Designing a minibinder for the putative integrase/recombinase y4qK

The target is the bacterial putative integrase/recombinase y4qK, possibly a single domain of it: MGRLFGSLFHQTEELVMTPLRQRMSEDMQVRNFSLNTQLSYLRQVSLFARHFGKAPDLLGREDIRTYQVYLANEKKLAPNSIHIAIAALRFFFSVTLERDWVPAEVLPLPKKPQKLPIILSPDEVQHFLGCVLDLKHHAILTTCYAAGLRISEAVQLKPTDIDSQRMVVRVEQGKGQKDRYVMLSPKLLEILRDYWRMPRPKEWLFPGDRAGHPITRDAVGQACAKAHDLSRLSKPVTPHSLRHAFAVHLLEAGADVRTIQLLLGHRSLATTAHYLRIATNKVCATSSPFELLPRPAPTPPPAKPEYF

The starting minibinder is: MLTKEERRERRRELLFEEFLPKYEELQEKLKEAKKKGESSKSIEKIKNKLRQVIVEFIEAWDKMDEED

Modelled complex:
């Protein structure tokens, strides 16, 4: 708990204080900025200077514009994080350096003009999944769409995570965090059962080439790219776009908007016990958008013992 | 006063609280546009705004998990 004001009197990391850094620090202290804001702003100006390899007072308006583009396009920071960086630079140039090109002319990145979102339609998802020829790759990519899983979650699934009695999939969160549950559609269960008929190592639902290891995210990504090429869809398709399509299709089908929060892995500490109980009941009642997709004619199942 | 875990959960709650009013406003606009019989192009424009809001929320949500 670093709340003690005593920690404020020891400069973190014994950094070399340039005259400009010292001046900016004083300007913030006079204005009663919180310690967190002061440290954040100093860090942002330091990162800006390091990016160009120059003292920040040698940089100008066009350098800030270039840096904004870098933060958005290469570092891919969220808009709020970019806003904080730009706020720090506005303060530094207008208050500390007293430049006449004022903060109103150093704009945060504008909210981009409306680009049409690239969301696969239900028919496009069905077509894409039909182009995934390998049974394992088809099963895991279908799972990403039908249950809305991140690829990092899907690759870690175990056969025991498929609960056909409750019609849910258990998603382990790692680091001792509480598990979450997502819907298991009847159509997905059929696909998983067909996939599971093949002899396979039993440790992972989707085993990789290395014994004892699950399939890698890279392998799934490559399978996704191969199926995309075969599909000839002009829209890009990644495991992320399947998760996006899941959420959009679920909400367009009229699902309660709070259900998406639960399915994405909400972990509010204040409501953890309450949400876990509701999430189990809510997930069981909510239909996956995968149930709305058309299907090819089914193959008759052989009689096998079911593991899930 | 909050732990690291509690700060992360608060950020997720705030993200949803930011998303929800945007989503609900656009859903009401869509409902009104359908009732008034607005053009297919007008309705599709509202649907695309809804899709964008949903995707932005999911991307922000997933990015928080990566930062932790």

All structures and binding effects here are computational predictions, with no experimental measurement behind them.

What happens when the binder takes F to Y at position 16 and E to Y at position 59? F16, in its first helix, rests on target R258 and Q261; E59, in its second, lies against target H244.

Prediction: The variant scores below its parent, the starting design, and is dropped. It binds in a different pose, with Y59 reaching target Q114, L116, P117 and H244 but Y16 only grazing its former partners. The loosened contact at 16 may outweigh the gains.

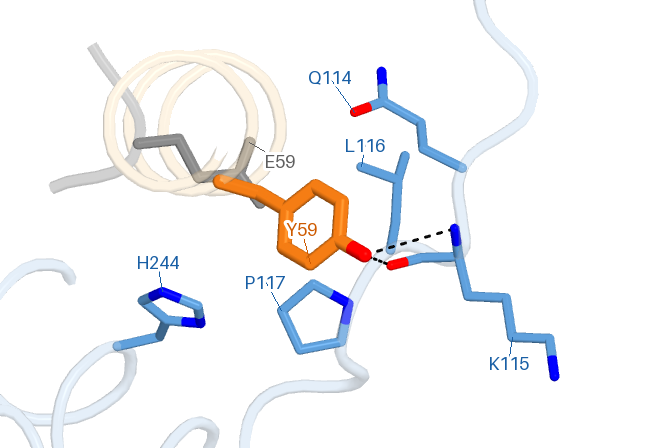
E to Y at position 59 near target Q114, L116, P117 and H244, with the old side chain gray, the new one orange and the target blue. Throughout, dashed lines are the polar contacts of just the one model drawn; only those that persist from model to model count as bonds in the text.

How does the binder fare with R to K at position 12 and I to V at position 58? R12 skims target R267, while I58 sits against H244 and A247 in a target helix.

Prediction: The modelled interface improves, and this variant becomes the parent. The pose shifts, V58 meets target H244 and L264, and K12 lies near the similarly charged R267. The smaller valine may seat the helix better, though the two mutations cannot be separated.

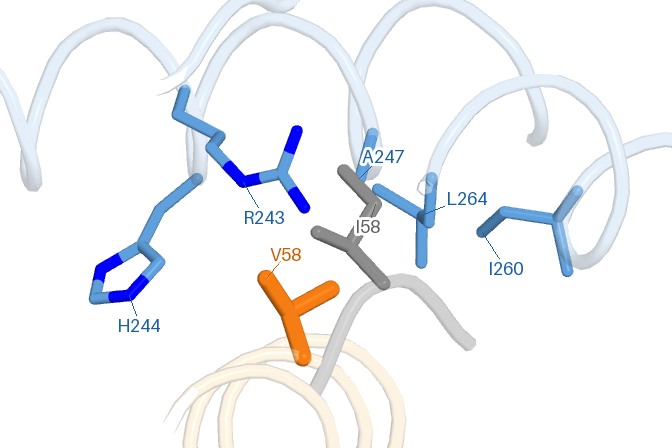
I to V at position 58, beside target H244, A247 and L264.

What about M to S at position 1 with K to R at position 35? Neither binder residue has a steady contact with the target.

Prediction: The variant scores level with the parent, which stays. The new residues make no lasting contact either, which probably explains the tie.

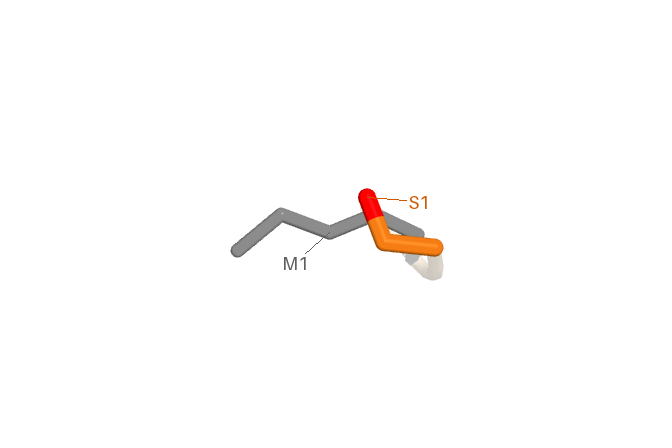
M to S at position 1, with no target residue close enough to draw.

What follows from E to R at position 5 and E to D at position 9? In the first helix, E5 touches target Q177, and E9 hydrogen-bonds to the backbone of target loop residues R267 and S268.

Prediction: Little changes, and the parent is kept. In a shifted pose, R5 brushes Q177 and D9 touches S268 without those hydrogen bonds, suggesting that they are dispensable.

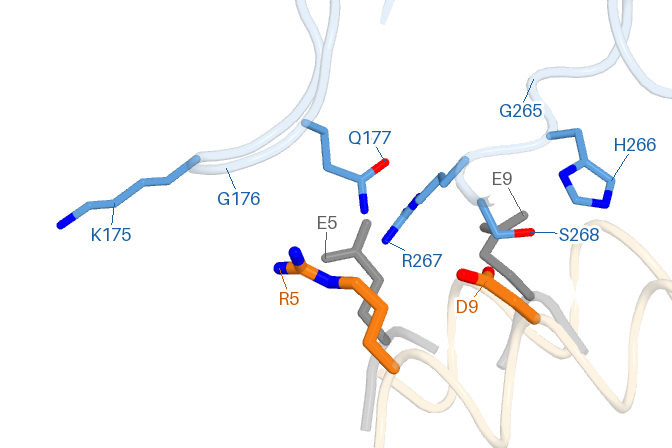
E to R at position 5 and E to D at position 9, near target Q177, R267 and S268.

How does the design respond to P to R at position 21 and Q to I at position 52? P21, within the first helix, has no steady target contact; Q52, in the second, lies on target P117.

Prediction: This variant scores above the parent and replaces it. I52 stays on P117, which binder V55 now touches too, and binder R51 trades P117 for target I119. A nonpolar side chain plausibly suits the proline ring. R21 makes no steady contact, but removing a helix-disrupting proline could also help.

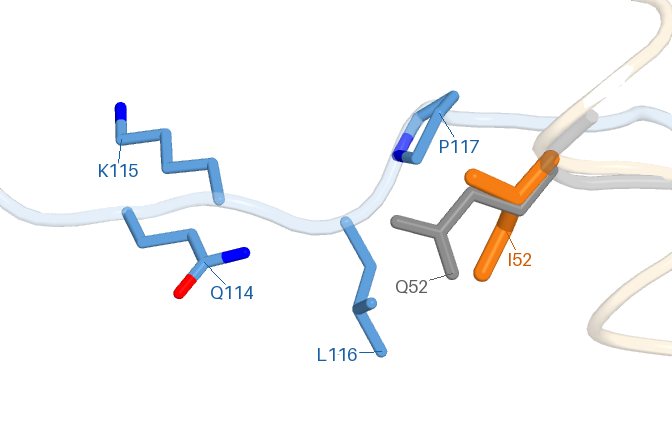
Q to I at position 52, beside target L116 and P117.

What comes of R to E at position 7 and L to V at position 20? Binder R7 has no stable partner on the target, and L20 leans on target V257.

Prediction: The modelled interface holds steady, so the parent remains. E7 finds no partner and V20 still reaches V257, so a smaller hydrophobic residue appears sufficient there.

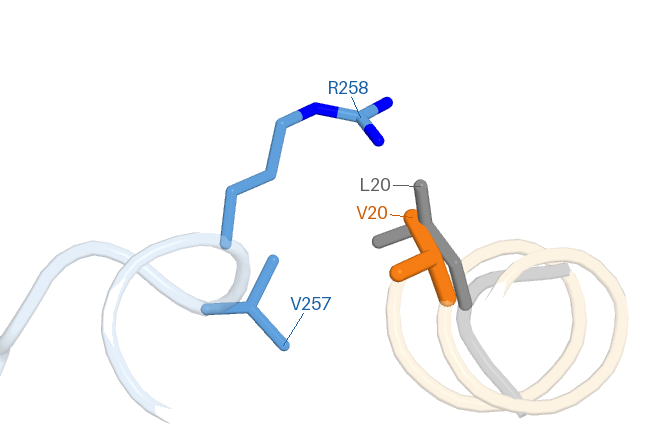
L to V at position 20, near target V257 and R258.

What is the effect of F to W at position 57 and E to I at position 59? On the second helix, F57 contacts target L264 and E59 contacts target H244.

Prediction: The result is about even, and neither mutation is kept. The pose moves, with W57 against target Q261 and H266 and I59 still on H244. That contact seems not to need an acidic side chain.

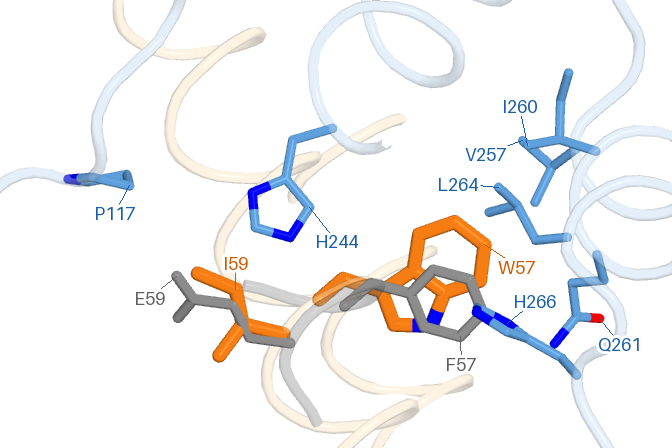
F to W at position 57 and E to I at position 59, near target H244, Q261, L264 and H266.

And E to Y at position 5 with F to N at position 57? In this parent, E5 forms a salt bridge with target R267, and F57 rests on target L264.

Prediction: The variant scores much like the parent and is set aside. As the pose shifts, Y5 grazes target L269 and N57 hydrogen-bonds to target Q261. New backbone hydrogen bonds, from binder E9 to L269 and K12 to R267, may offset the lost contacts.

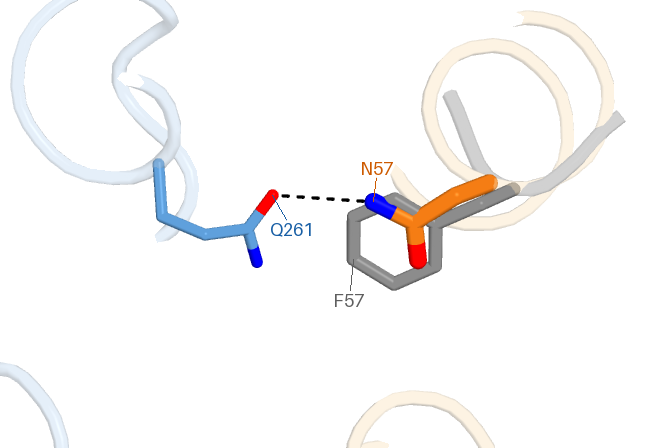
F to N at position 57, beside target Q261.

Where do F to Y at position 16 and D to Y at position 62 lead? F16 lies on target R258 and Q261, while D62, late in the second helix, forms salt bridges with target R150 and R243.

Prediction: The modelled interface deteriorates sharply, and the parent stands. The binder shifts, Y16 hydrogen-bonds to Q261, and Y62 spreads over target H240, R243, H244, A247 and L264. A neutral ring cannot balance the arginines' charge, a likely cost, although Y16 also appears in the earlier lower-scoring variant.

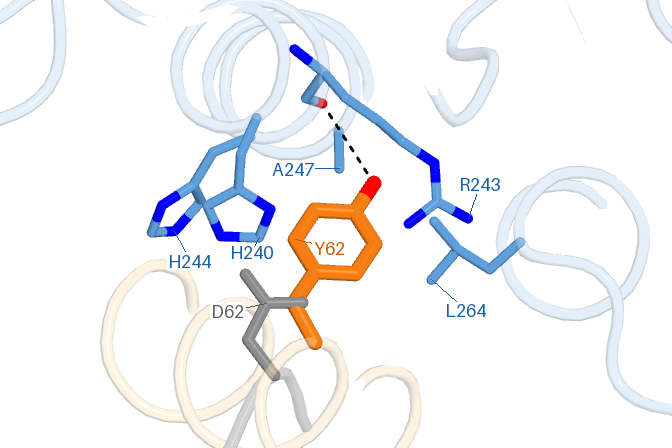
D to Y at position 62, among target H240, R243, H244, A247 and L264.

How do I to E at position 52 and V to P at position 58 work out? These second-helix residues touch target P117 and H244, respectively.

Prediction: The variant falls far below the parent and is discarded. In an altered pose, E52 hardly reaches P117, P58 moves to target L264 and H266, and binder I54 leaves target A247. Proline probably strains the helix, and a charge may suit P117 poorly.

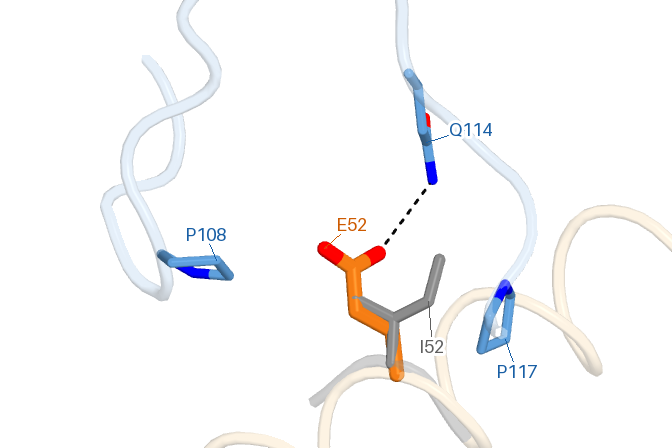
I to E at position 52, near target Q114 and P117.

What if the binder has I to T at position 52 and I to A at position 54? I52 contacts target P117, and I54 sits on a hydrophobic patch of target A247, V248 and L251.

Prediction: It scores well below the parent, and both mutations are dropped. T52 keeps P117, but A54 only skims V248 and L251, and binder R51 loses target I119 and V248. Alanine is probably too small for the patch, though the more polar threonine may share the cost.

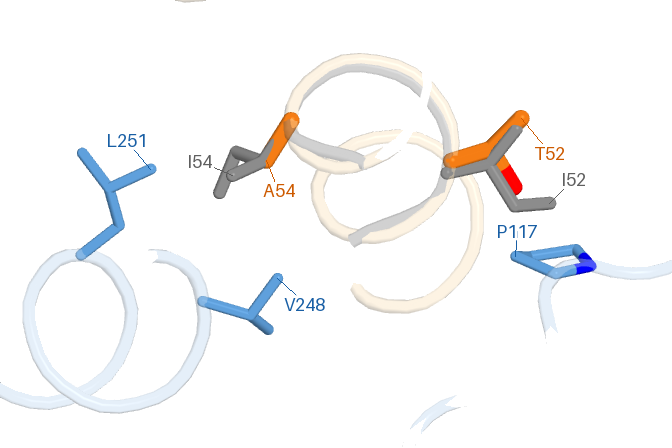
I to T at position 52 and I to A at position 54, near target P117, V248 and L251.

What results from K to E at position 12 and R to Y at position 51? K12 brushes target G265 and R267. R51 lies along target I119 and V248 and forms a salt bridge with E252.

Prediction: A large deterioration of the modelled interface leaves the parent in place. The pose shifts, and E12 hydrogen-bonds to the target loop from H266 to S268. Y51 keeps arginine's neighbours but offers E252 only a hydrogen bond, so the missing charge pair is a plausible cause.

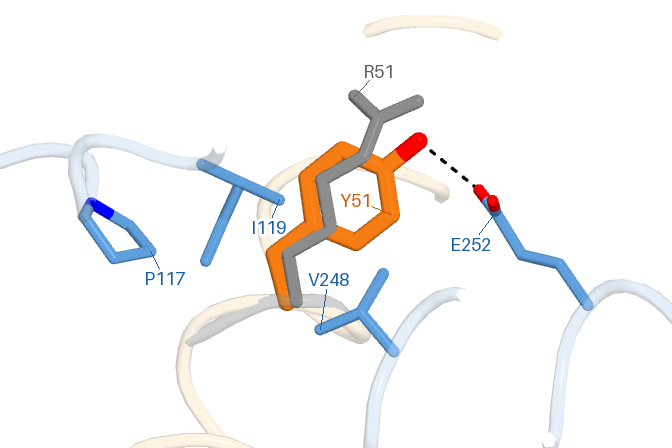
R to Y at position 51, beside target I119, V248 and E252.

How does E to R at position 9 combine with I to V at position 52? Here E9 hydrogen-bonds to target H266 and touches R267, while I52 rests on target P117.

Prediction: The variant roughly ties with the parent, which is retained. R9 touches target S268 instead, and V52 stays on P117. Valine presumably preserves enough nonpolar surface.

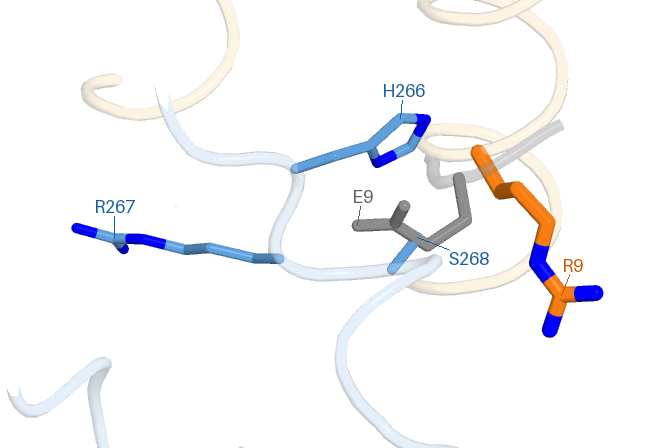
E to R at position 9, near target H266, R267 and S268.

What do R to E at position 7 and E to R at position 56 bring? Neither R7, in the first helix, nor E56, in the second, steadily touches the target.

Prediction: The modelled interface improves, making this the new parent. E7 still has no steady contact, while R56 lightly brushes the target loop from Q114 to P117. The earlier tie involving E7 hints that R56 matters more, but such faint contacts do not explain the gain.

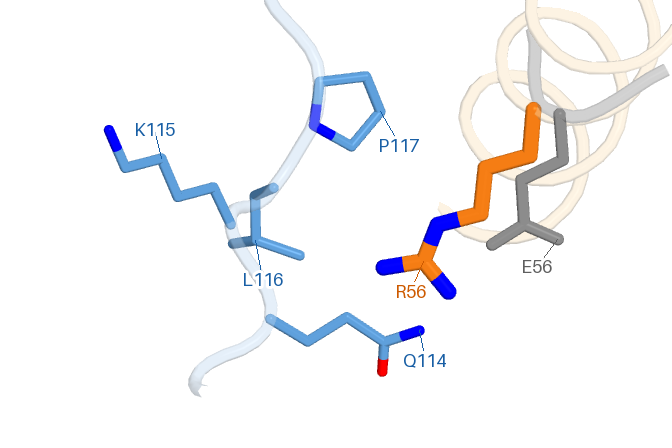
E to R at position 56, beside target Q114, K115, L116 and P117.

What happens with E to R at position 9 and F to R at position 16? Both are in the first helix, E9 against target R267 and F16 against target R258 and Q261.

Prediction: The variant scores on a par with the parent and is not adopted. The pose shifts, R9 has no steady contact, and R16 hydrogen-bonds to Q261. That bond may compensate for the lost aromatic packing, though a similar bond does not rescue the variant with Y16 and Y62.

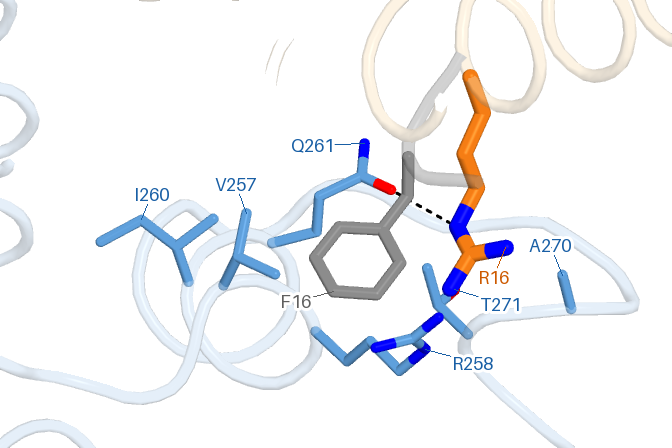
F to R at position 16, near target V257, R258 and Q261.

How does the binder take E to R at position 5 and F to L at position 19? E5 now hydrogen-bonds to target Q177 and pairs with R267's charge; F19 lies on target V257.

Prediction: The modelled interface deteriorates, and the parent stays. In a shifted pose, R5 loses steady contact, and L19 keeps V257 while binder L20 slips off it. Since R5 is tolerated in an earlier parent, the smaller residue at 19 may be responsible, but neither mutation is tested alone.

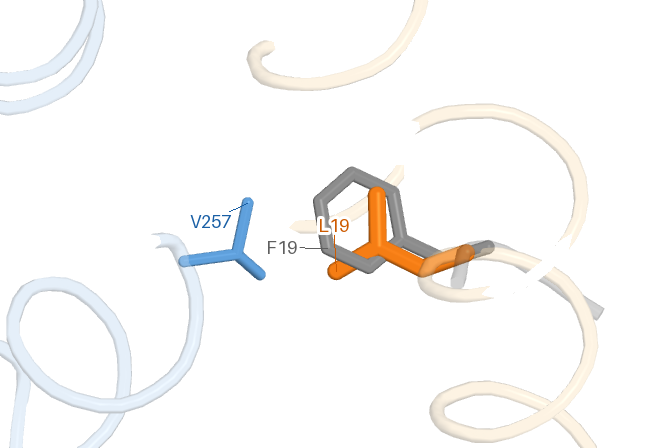
F to L at position 19, beside target V257.

The best design overall scores far above the start, with a confidently predicted interface. It carries R to E at position 7, R to K at 12, P to R at 21, Q to I at 52, E to R at 56 and I to V at 58: MLTKEEERERRKELLFEEFLRKYEELQEKLKEAKKKGESSKSIEKIKNKLRIVIVRFVEAWDKMDEED

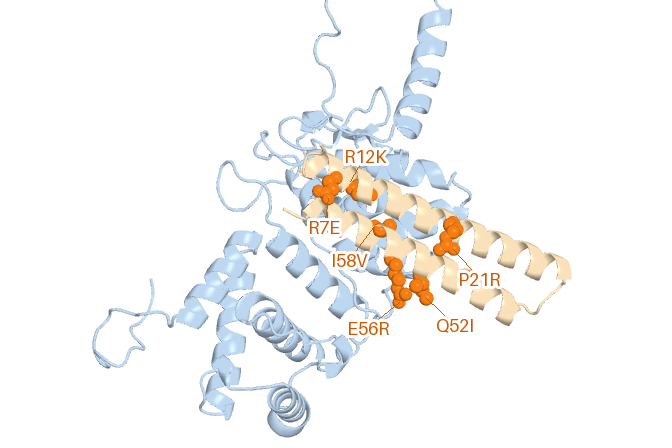
The final complex, with the target pale blue, the binder pale orange and side chains that differ from the start as orange spheres.

Since mutations come in pairs, preferences at single positions are inferences. The predictions favor a hydrophobic face on the binder's second helix: isoleucine or valine at 52 for target P117, a substantial side chain at 54 for target A247, V248 and L251, and valine at 58 for target H244. Binder V55 and W61 extend that face, while F19, L20 and Y23 on the first helix cover target V257.

They also favor matched charges on either side, with arginine at 51 for target E252 and aspartate at 62 for target R150 and R243, alongside binder D65. Positions 9, 57 and 59 appear more permissive. The changes to avoid, each seen only in lower-scoring pairs, are tyrosine at 16, 51 or 62, leucine at 19, glutamate at 12, a polar or acidic residue at 52, alanine at 54 and proline at 58.